# Minibinder design against a Dactylosporangium chorismate mutase domain-containing protein

The target is a chorismate mutase domain-containing protein from Dactylosporangium.

Target sequence: MAAITMEQQPAADEHIAGLRNRIDEIDAALVALWKERAAISREVGATRVAAGGTRLVLSREREILERFSAELGADGTQLALLILRAGRGPL

Starting binder sequence: QKPYSKYGLTKKDLKEMKDAVKDYKKKSKKHSPYVDYLLDILEAVDEDEDLPPVDLNDKEDFDAFKKLFIKVAKEVGGKDPRFKKYVKKLKSIQ

Here is the predicted structure of the unmutated complex.
Amino acid sequence: MAAITMEQQPAADEHIAGLRNRIDEIDAALVALWKERAAISREVGATRVAAGGTRLVLSREREILERFSAELGADGTQLALLILRAGRGPL
Amino acid sequence: QKPYSKYGLTKKDLKEMKDAVKDYKKKSKKHSPYVDYLLDILEAVDEDEDLPPVDLNDKEDFDAFKKLFIKVAKEVGGKDPRFKKYVKKLKSIQ
């Protein structure tokens, strides 16, 4: 990594600001997708219950956990558990 | 007493499993998120008697539940005989 001098700090600051703008966009998209996924999951569960089934399908949840773990390792497992909890709704 | 699952788990078994997981969570300073997940499931089973939240008559769902309980039991270790009891019971099924 190249050293940054006082004369180069404004260019580094502009580059950092650009990267942060993109991160802000990604964060907004992640929040929107989280909310959309949770809403769809709750509708799936409600639809299943209305048809005489159960709200949760543990084999499906295990598949999701395994996919996130395979893609993201231990962090993916924790993320998937949070996402699954968000999608259950009130039990 | 009536089985909760055709694989032989009763509502009483599931309540005792819940109590054991809850006790472990209270006593531990640190636990994996699998403990919270299992406890959420067991609490929902205990609370919603008219609309069961999971289908433990489905083979794949029963196996998923079994694997989850065994994973938590491995974390707990030998500190609570209720975990050993139910690991043995779950492993004896199929």

The structures and effects on binding described here are computational predictions, not experimental measurements.

## Trial 1: Glu75Asp

Glu75Asp ranks higher than the starting design and becomes the parent sequence. The mutation shortens an acidic side chain in binder helix 3, where neither version makes steady contact with the target. Elsewhere, binder Asp61 loses a hydrogen bond to the backbone of target Leu58. The contacts do not explain the gain.

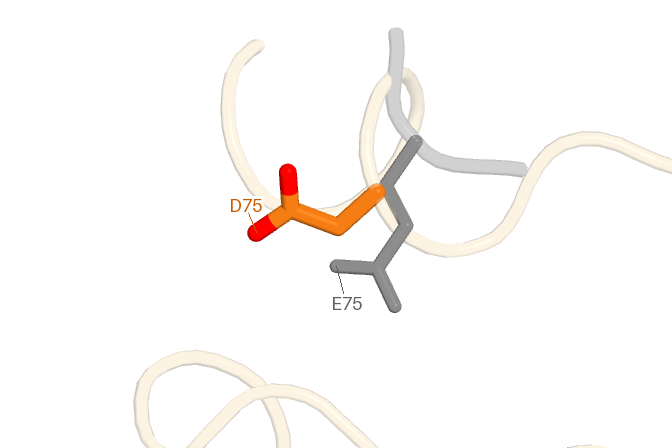
Glu75Asp has no target residue near enough to draw; in the close-ups, old side chains are gray, new ones orange and target residues blue. Here and below, any dashes link polar atoms that lie close in one sampled model; some don't hold up in repeat predictions, and the text doesn't count them.

## Trial 2: Glu47Phe/Phe65Ile

Glu47Phe/Phe65Ile ranks lower and is dropped. In binder helix 3, Phe65 rests against target Leu58, which the smaller isoleucine hardly reaches. In helix 2, Glu47 grazes target Leu91, and phenylalanine finds no steady partner there. Binder Ala44 also loses its contact with Leu91. Thinner hydrophobic packing may be the cost, though the two mutations cannot be separated.

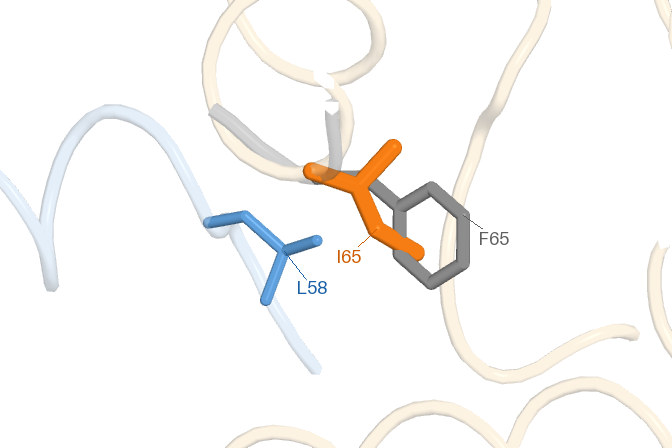
Phe65Ile is shown with target Leu58.

## Trial 3: Ala44Phe/Asp61His

With Ala44Phe/Asp61His, the design ranks far lower, and the parent sequence stays. Binder Ala44, in helix 2, fits against target Leu91. Asp61, in helix 3, lies against target Val57 and Leu58 and hydrogen-bonds to both the side chain and backbone of Ser59. The mutant has no reliably predicted placement on the target, so its contacts are unknown. Either ring could crowd a site that held a small residue.

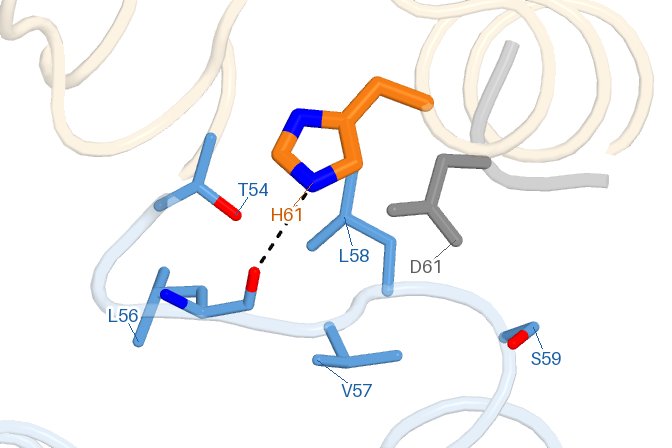
Asp61His is shown with target Thr54, Leu56, Val57, Leu58 and Ser59.

## Trial 4: Glu60Leu/Lys67Asn

Glu60Leu/Lys67Asn ranks about level with the parent sequence and is not kept. Both positions are in binder helix 3. Residue 60 only brushes target Ser59 in either form. Lys67 puts a positive charge beside target Arg62, and asparagine removes that charge while keeping the contact. Any relief may be offset by binder Ala44 and Phe65 losing their packing on target Leu91 and Leu58, respectively.

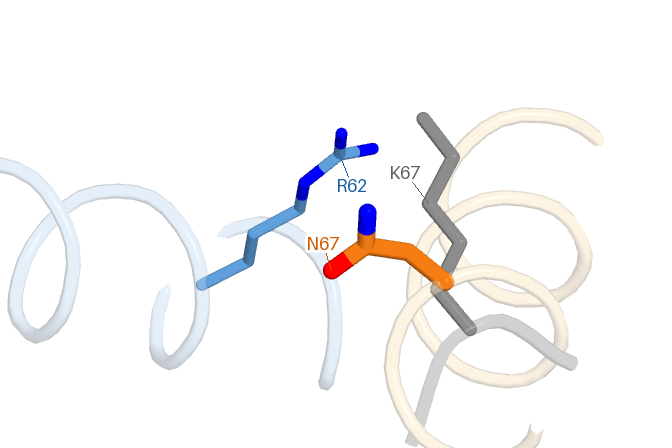
Lys67Asn is shown with target Arg62.

## Trial 5: Asp61Phe

Asp61Phe alone ranks far lower and is discarded. The binder's aspartate accepts hydrogen bonds from target Ser59, which a phenyl ring cannot do, and no dependable arrangement of the complex emerges. Lost bonds and added bulk probably both matter. A change at position 61 could therefore be enough to account for trial 3.

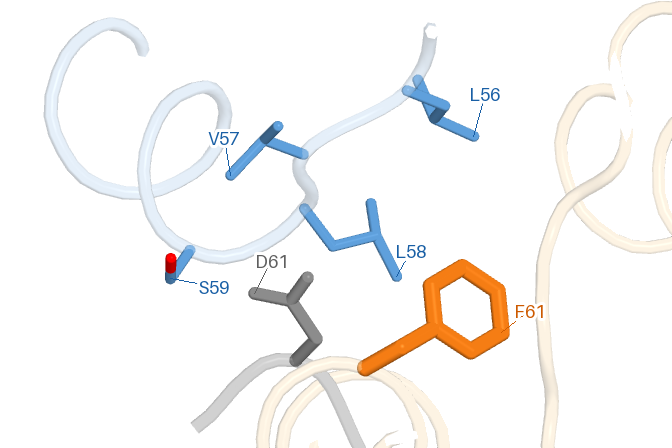
Asp61Phe is shown with target Leu56, Val57, Leu58 and Ser59.

## Trial 6: Pro33Leu/Asp55Gln/Asp61Ile/Ala64Leu

The combination Pro33Leu/Asp55Gln/Asp61Ile/Ala64Leu ranks lower and is set aside. The binder shifts on the target, and its Ile61 touches target Leu58 and Ser59 without the aspartate's hydrogen bonds. Binder Leu64 keeps target Arg62 but loses Leu58, while binder Pro53 loses its backbone bond to target Leu56.

There are new contacts too. Leu33, in binder helix 2, adds target Leu82, and Gln55, in the loop between binder helices 2 and 3, hydrogen-bonds to target Thr54 and the backbone of Leu56 and Leu58. These apparently do not make up for the losses, though no single mutation can be blamed.

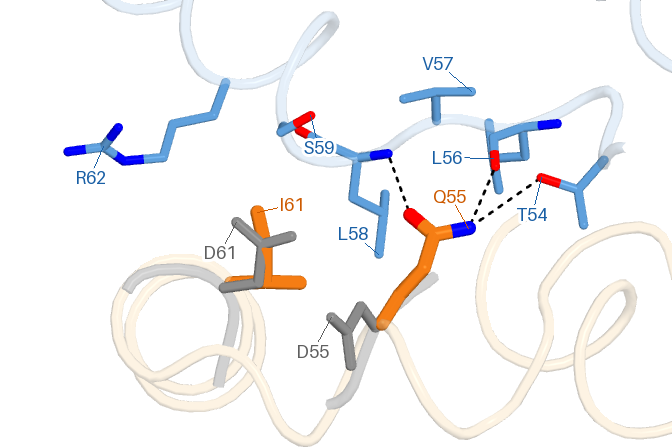
Asp61Ile and Asp55Gln are shown with target Thr54, Leu56, Val57, Leu58, Ser59 and Arg62, with the old binder laid onto the new pose.

## Trial 7: Tyr37Trp/Phe65Tyr

Tyr37Trp/Phe65Tyr ranks lower, leaving the parent sequence unchanged. Tyr37, in binder helix 2, hydrogen-bonds to target Glu61 and nestles against Leu65, Leu81 and Arg88. Tryptophan keeps a bond to Glu61 and trades Arg88 for Leu58 and Arg62, while binder Tyr65 still covers Leu58. However, binder Pro33 loses target Leu81, and binder Val54 loses Leu58. The larger ring may disturb neighboring packing, or the added hydroxyl at 65 may suit its hydrophobic setting poorly.

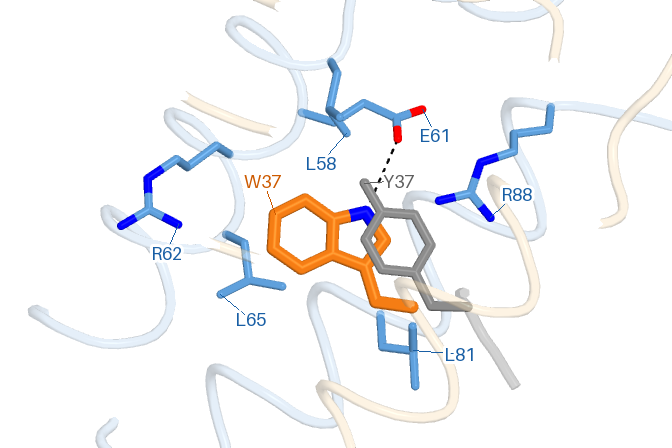
Tyr37Trp is shown with target Leu58, Glu61, Arg62, Leu65, Leu81 and Arg88.

## Trial 8: Glu60Asp/Lys67Asp

Glu60Asp/Lys67Asp ranks higher, and both mutations enter the parent sequence. Binder Asp67 forms a salt bridge with target Arg62, replacing the lysine's like-charge pairing, while Asp60 only skims target Ser59 and Arg62. The gain comes despite binder Tyr37 and Asp40 losing their contacts with target Arg88. Charge reversal is the likeliest explanation, since neutral Asn67 brings no net gain in trial 4, but both trials also change position 60.

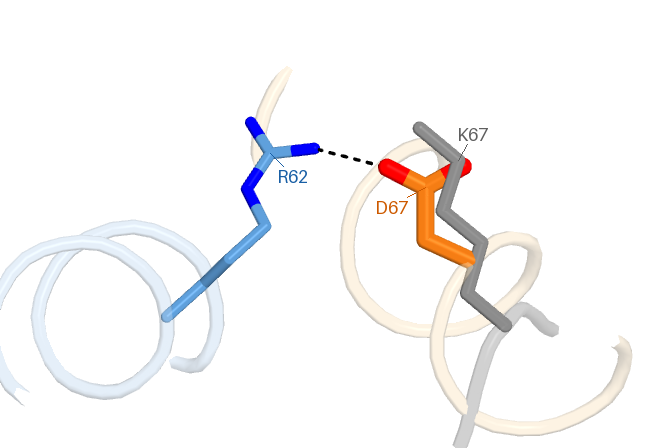
Lys67Asp is shown with target Arg62.

## Trial 9: Pro52Tyr

On its own, Pro52Tyr ranks lower and is not retained. In the binder loop, proline lightly touches target Thr54, and tyrosine adds only a glancing contact with Arg55. Binder Tyr37 and Asp40 regain target Arg88, so the contacts do not explain the drop. The loop may lose proline's rigidity without gaining a firm interaction nearby.

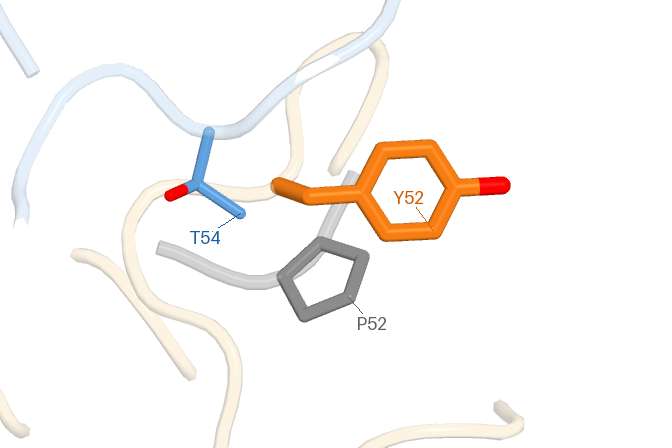
Pro52Tyr is shown with target Thr54.

## Trial 10: Pro33Ala/Tyr34Asn/Ala44Gln/Asp63Leu

Pro33Ala/Tyr34Asn/Ala44Gln/Asp63Leu ranks far lower and goes no further. In binder helix 2, Pro33 sits against target Gln78 and Leu81, and Tyr34 against Thr77. Ala33 hardly reaches Leu81, and Asn34 has no steady partner. Gln44 swaps alanine's packing on target Leu91 for faint contacts with Arg55, Leu56 and Leu91. In helix 3, residue 63 stays marginal to target Arg62. The combined loss of packing along helix 2 is a plausible cause.

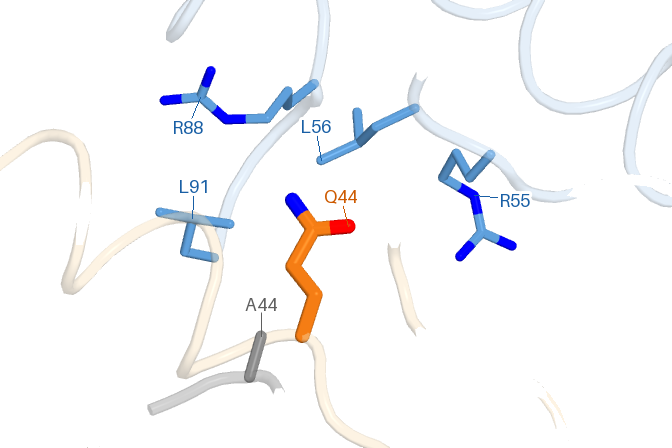
Ala44Gln is shown with target Arg55, Leu56, Arg88 and Leu91.

## Trial 11: Glu43Lys/Asp50Glu/Leu51Pro/Pro52Tyr

With Glu43Lys/Asp50Glu/Leu51Pro/Pro52Tyr, the design ranks higher and becomes the parent sequence. Binder positions 43, in helix 2, and 50, in the loop, have no steady target contact before or after. Where binder Leu51 only grazes target Arg55, Pro51 packs against Val49 and Arg55 and hydrogen-bonds to Arg55 through its backbone. Tyr52 forms a backbone-to-backbone bond with the same arginine, and binder Glu47 gains a salt bridge to it.

Packing also rearranges: binder Tyr37 picks up target Leu58 as Ile41 and Val54 leave it, and binder Ala44 loses target Leu91. Because Pro52Tyr alone ranks lower, its effect seems to depend on the accompanying mutations. Proline at 51 may shape the loop for pairing with the target, although it is not tested alone.

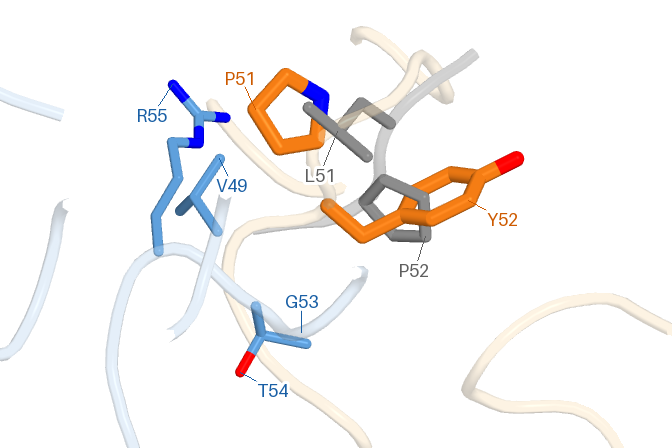
Leu51Pro and Pro52Tyr are shown with target Val49, Gly53, Thr54 and Arg55.

## Trial 12: Tyr37Ala/Pro51Ser/Phe65Trp/Asp67Ile

Tyr37Ala/Pro51Ser/Phe65Trp/Asp67Ile ranks far lower and is rejected. Binder Ala37 gives up the hydrogen bond to target Glu61 and the packing on Leu58, Leu65 and Leu81. Ser51 has no steady target contact, and binder Glu47 and Tyr52 lose their bonds to target Arg55. Ile67 touches target Arg62 but cannot form a salt bridge, while Trp65 stays against Leu58. Three parts of the interface lose interactions together, which probably explains the size of the drop.

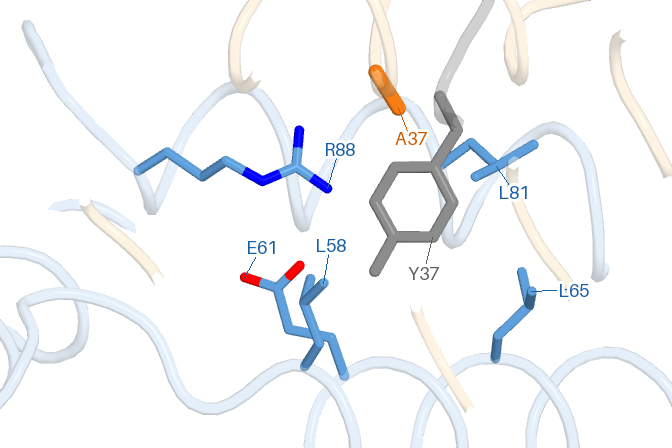
Tyr37Ala is shown with target Leu58, Glu61, Leu65, Leu81 and Arg88.

## Trial 13: Lys12Ser/Pro51Asp/Tyr52Asn/Pro53Lys

The parent sequence stays, as Lys12Ser/Pro51Asp/Tyr52Asn/Pro53Lys ranks lower. Position 12, in binder helix 1, makes no steady target contact either way. In the loop, Asn52 keeps the backbone bond to target Arg55 and adds contact with Val49, and Lys53 keeps the backbone bonds to Arg55 and Leu56. Those bonds thus survive a change of side chains. Asp51, however, loses proline's hold on Val49 and Arg55, and binder Glu47 loses its salt bridge. These losses, or a looser loop without its two prolines, may explain the result.

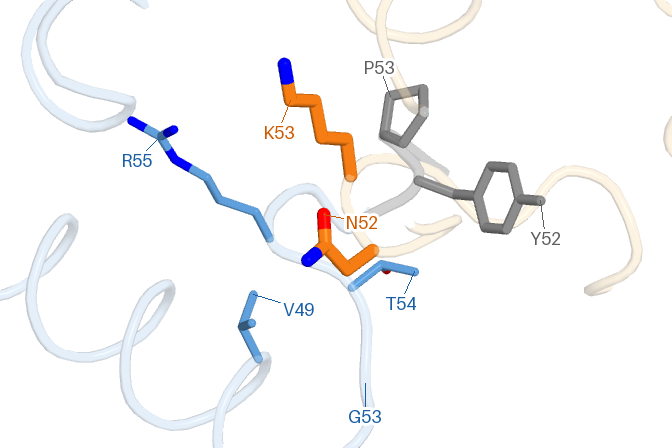
Pro53Lys and Tyr52Asn are shown with target Val49, Gly53, Thr54 and Arg55.

## Trial 14: Asp40Thr/Val54Ile

Asp40Thr/Val54Ile ranks lower and is not carried forward. Residue 40, in binder helix 2, remains at the fringe of target Leu91, and in the loop Ile54 meets target Leu56 just as valine does. Binder Tyr37 loses target Leu58. That loss may contribute, as may removing an acid from a binder facing an arginine-rich surface, but the contacts give no clear answer.

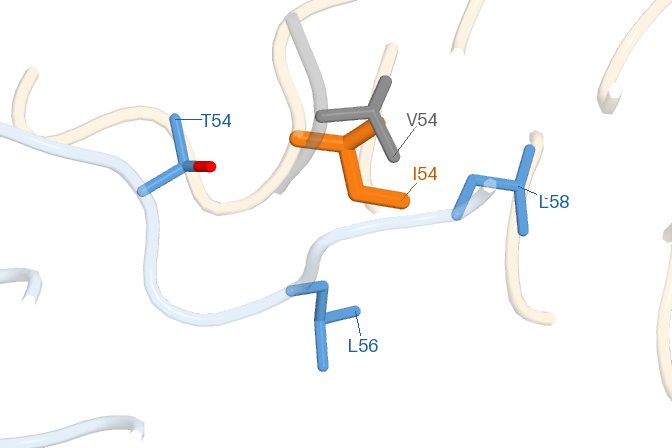
Val54Ile is shown with target Thr54, Leu56 and Leu58.

## Trial 15: Asp40Tyr

The single mutation Asp40Tyr ranks lower and is dropped. The binder's aspartate only brushes target Leu91, whereas tyrosine lies against both Arg88 and Leu91. Binder Ile41 and Val54 regain target Leu58, but Tyr37 loses it, and binder Ala64 loses target Ser59. The added packing brings no net benefit. As in trial 14, the missing negative charge or the altered fit of Tyr37 could be responsible.

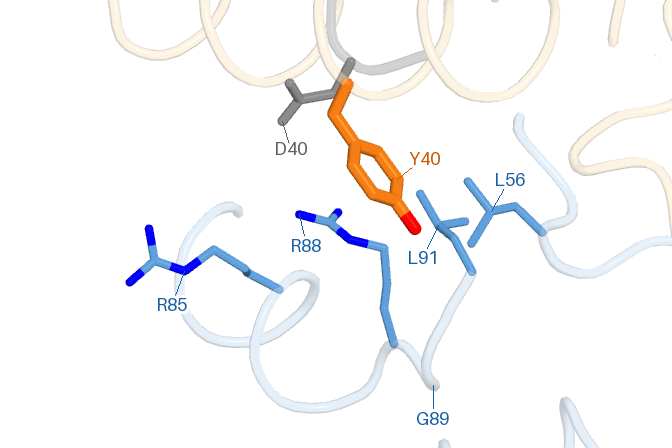
Asp40Tyr is shown with target Leu56, Arg85, Arg88, Gly89 and Leu91.

## Trial 16: Tyr37Gln

Tyr37Gln ranks lower, so the tyrosine stays. Binder Gln37 keeps the hydrogen bond to target Glu61 and the contact with Leu81 but loses Leu58 and Leu65, with binder Ile41 picking up Leu58. This suggests that the hydrogen bond is not enough and that the ring's packing among the target leucines matters too.

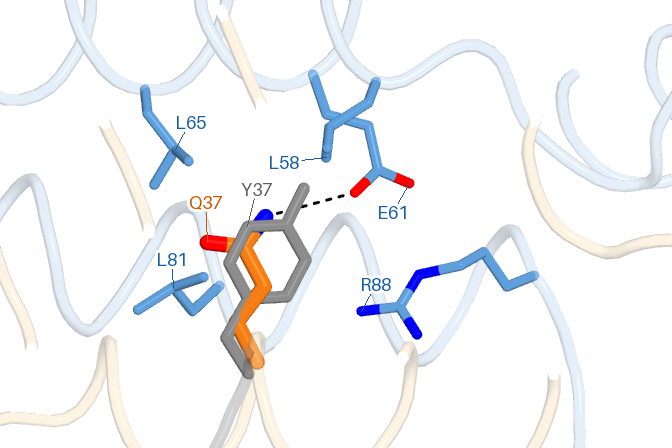
Tyr37Gln is shown with target Leu58, Glu61, Leu65, Leu81 and Arg88.

## Final design

The best design is the parent sequence from trial 11, carrying Glu43Lys/Asp50Glu/Leu51Pro/Pro52Tyr/Glu60Asp/Lys67Asp/Glu75Asp. It ranks far higher than the starting design, and its interface is predicted with confidence.

Final binder sequence: QKPYSKYGLTKKDLKEMKDAVKDYKKKSKKHSPYVDYLLDILKAVDEDEEPYPVDLNDKDDFDAFKDLFIKVAKDVGGKDPRFKKYVKKLKSIQ

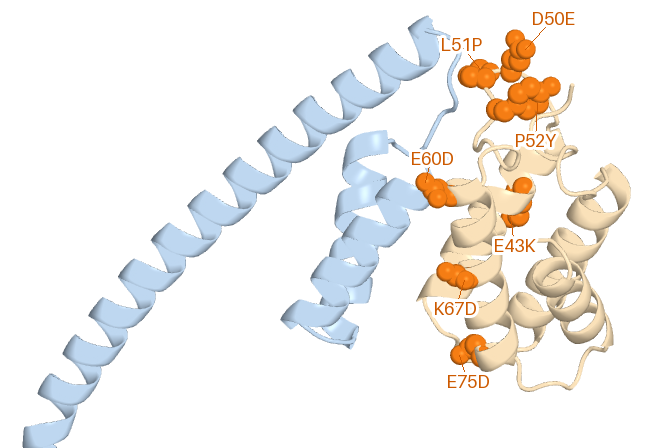
The final complex is shown with the target in pale blue, the binder in pale orange and side chains that differ from the start as orange spheres.

## What the target wants from a binder

The predictions favor covering target Leu58, Leu65 and Leu81 with well-fitted nonpolar surface. Tyrosine at binder position 37 reaches all three while hydrogen-bonding to target Glu61. Binder Phe65 and the small Ala64 add to the packing on Leu58, while Pro33 and Tyr34 cover target Leu81 and Thr77.

Acidic side chains are favored at the polar sites, with binder Asp61 bonding to target Ser59, Asp67 pairing with Arg62 and Glu47 with Arg55. Along the target loop, the predictions favor backbone hydrogen bonds from binder residues 51 to 53 to target Arg55 and Leu56, with binder Pro51 against Val49 and Val54 against Leu56.

They argue against a bulky or nonpolar residue at binder position 61, losing the ring at 37 and replacing Asp40. Judging from combined mutations, a positive charge facing target Arg62 and smaller side chains at binder 33 and 34 are also best avoided. Extra contacts alone do not ensure stronger predicted binding, and a loop mutation such as Pro52Tyr needs to be judged together with its neighbors.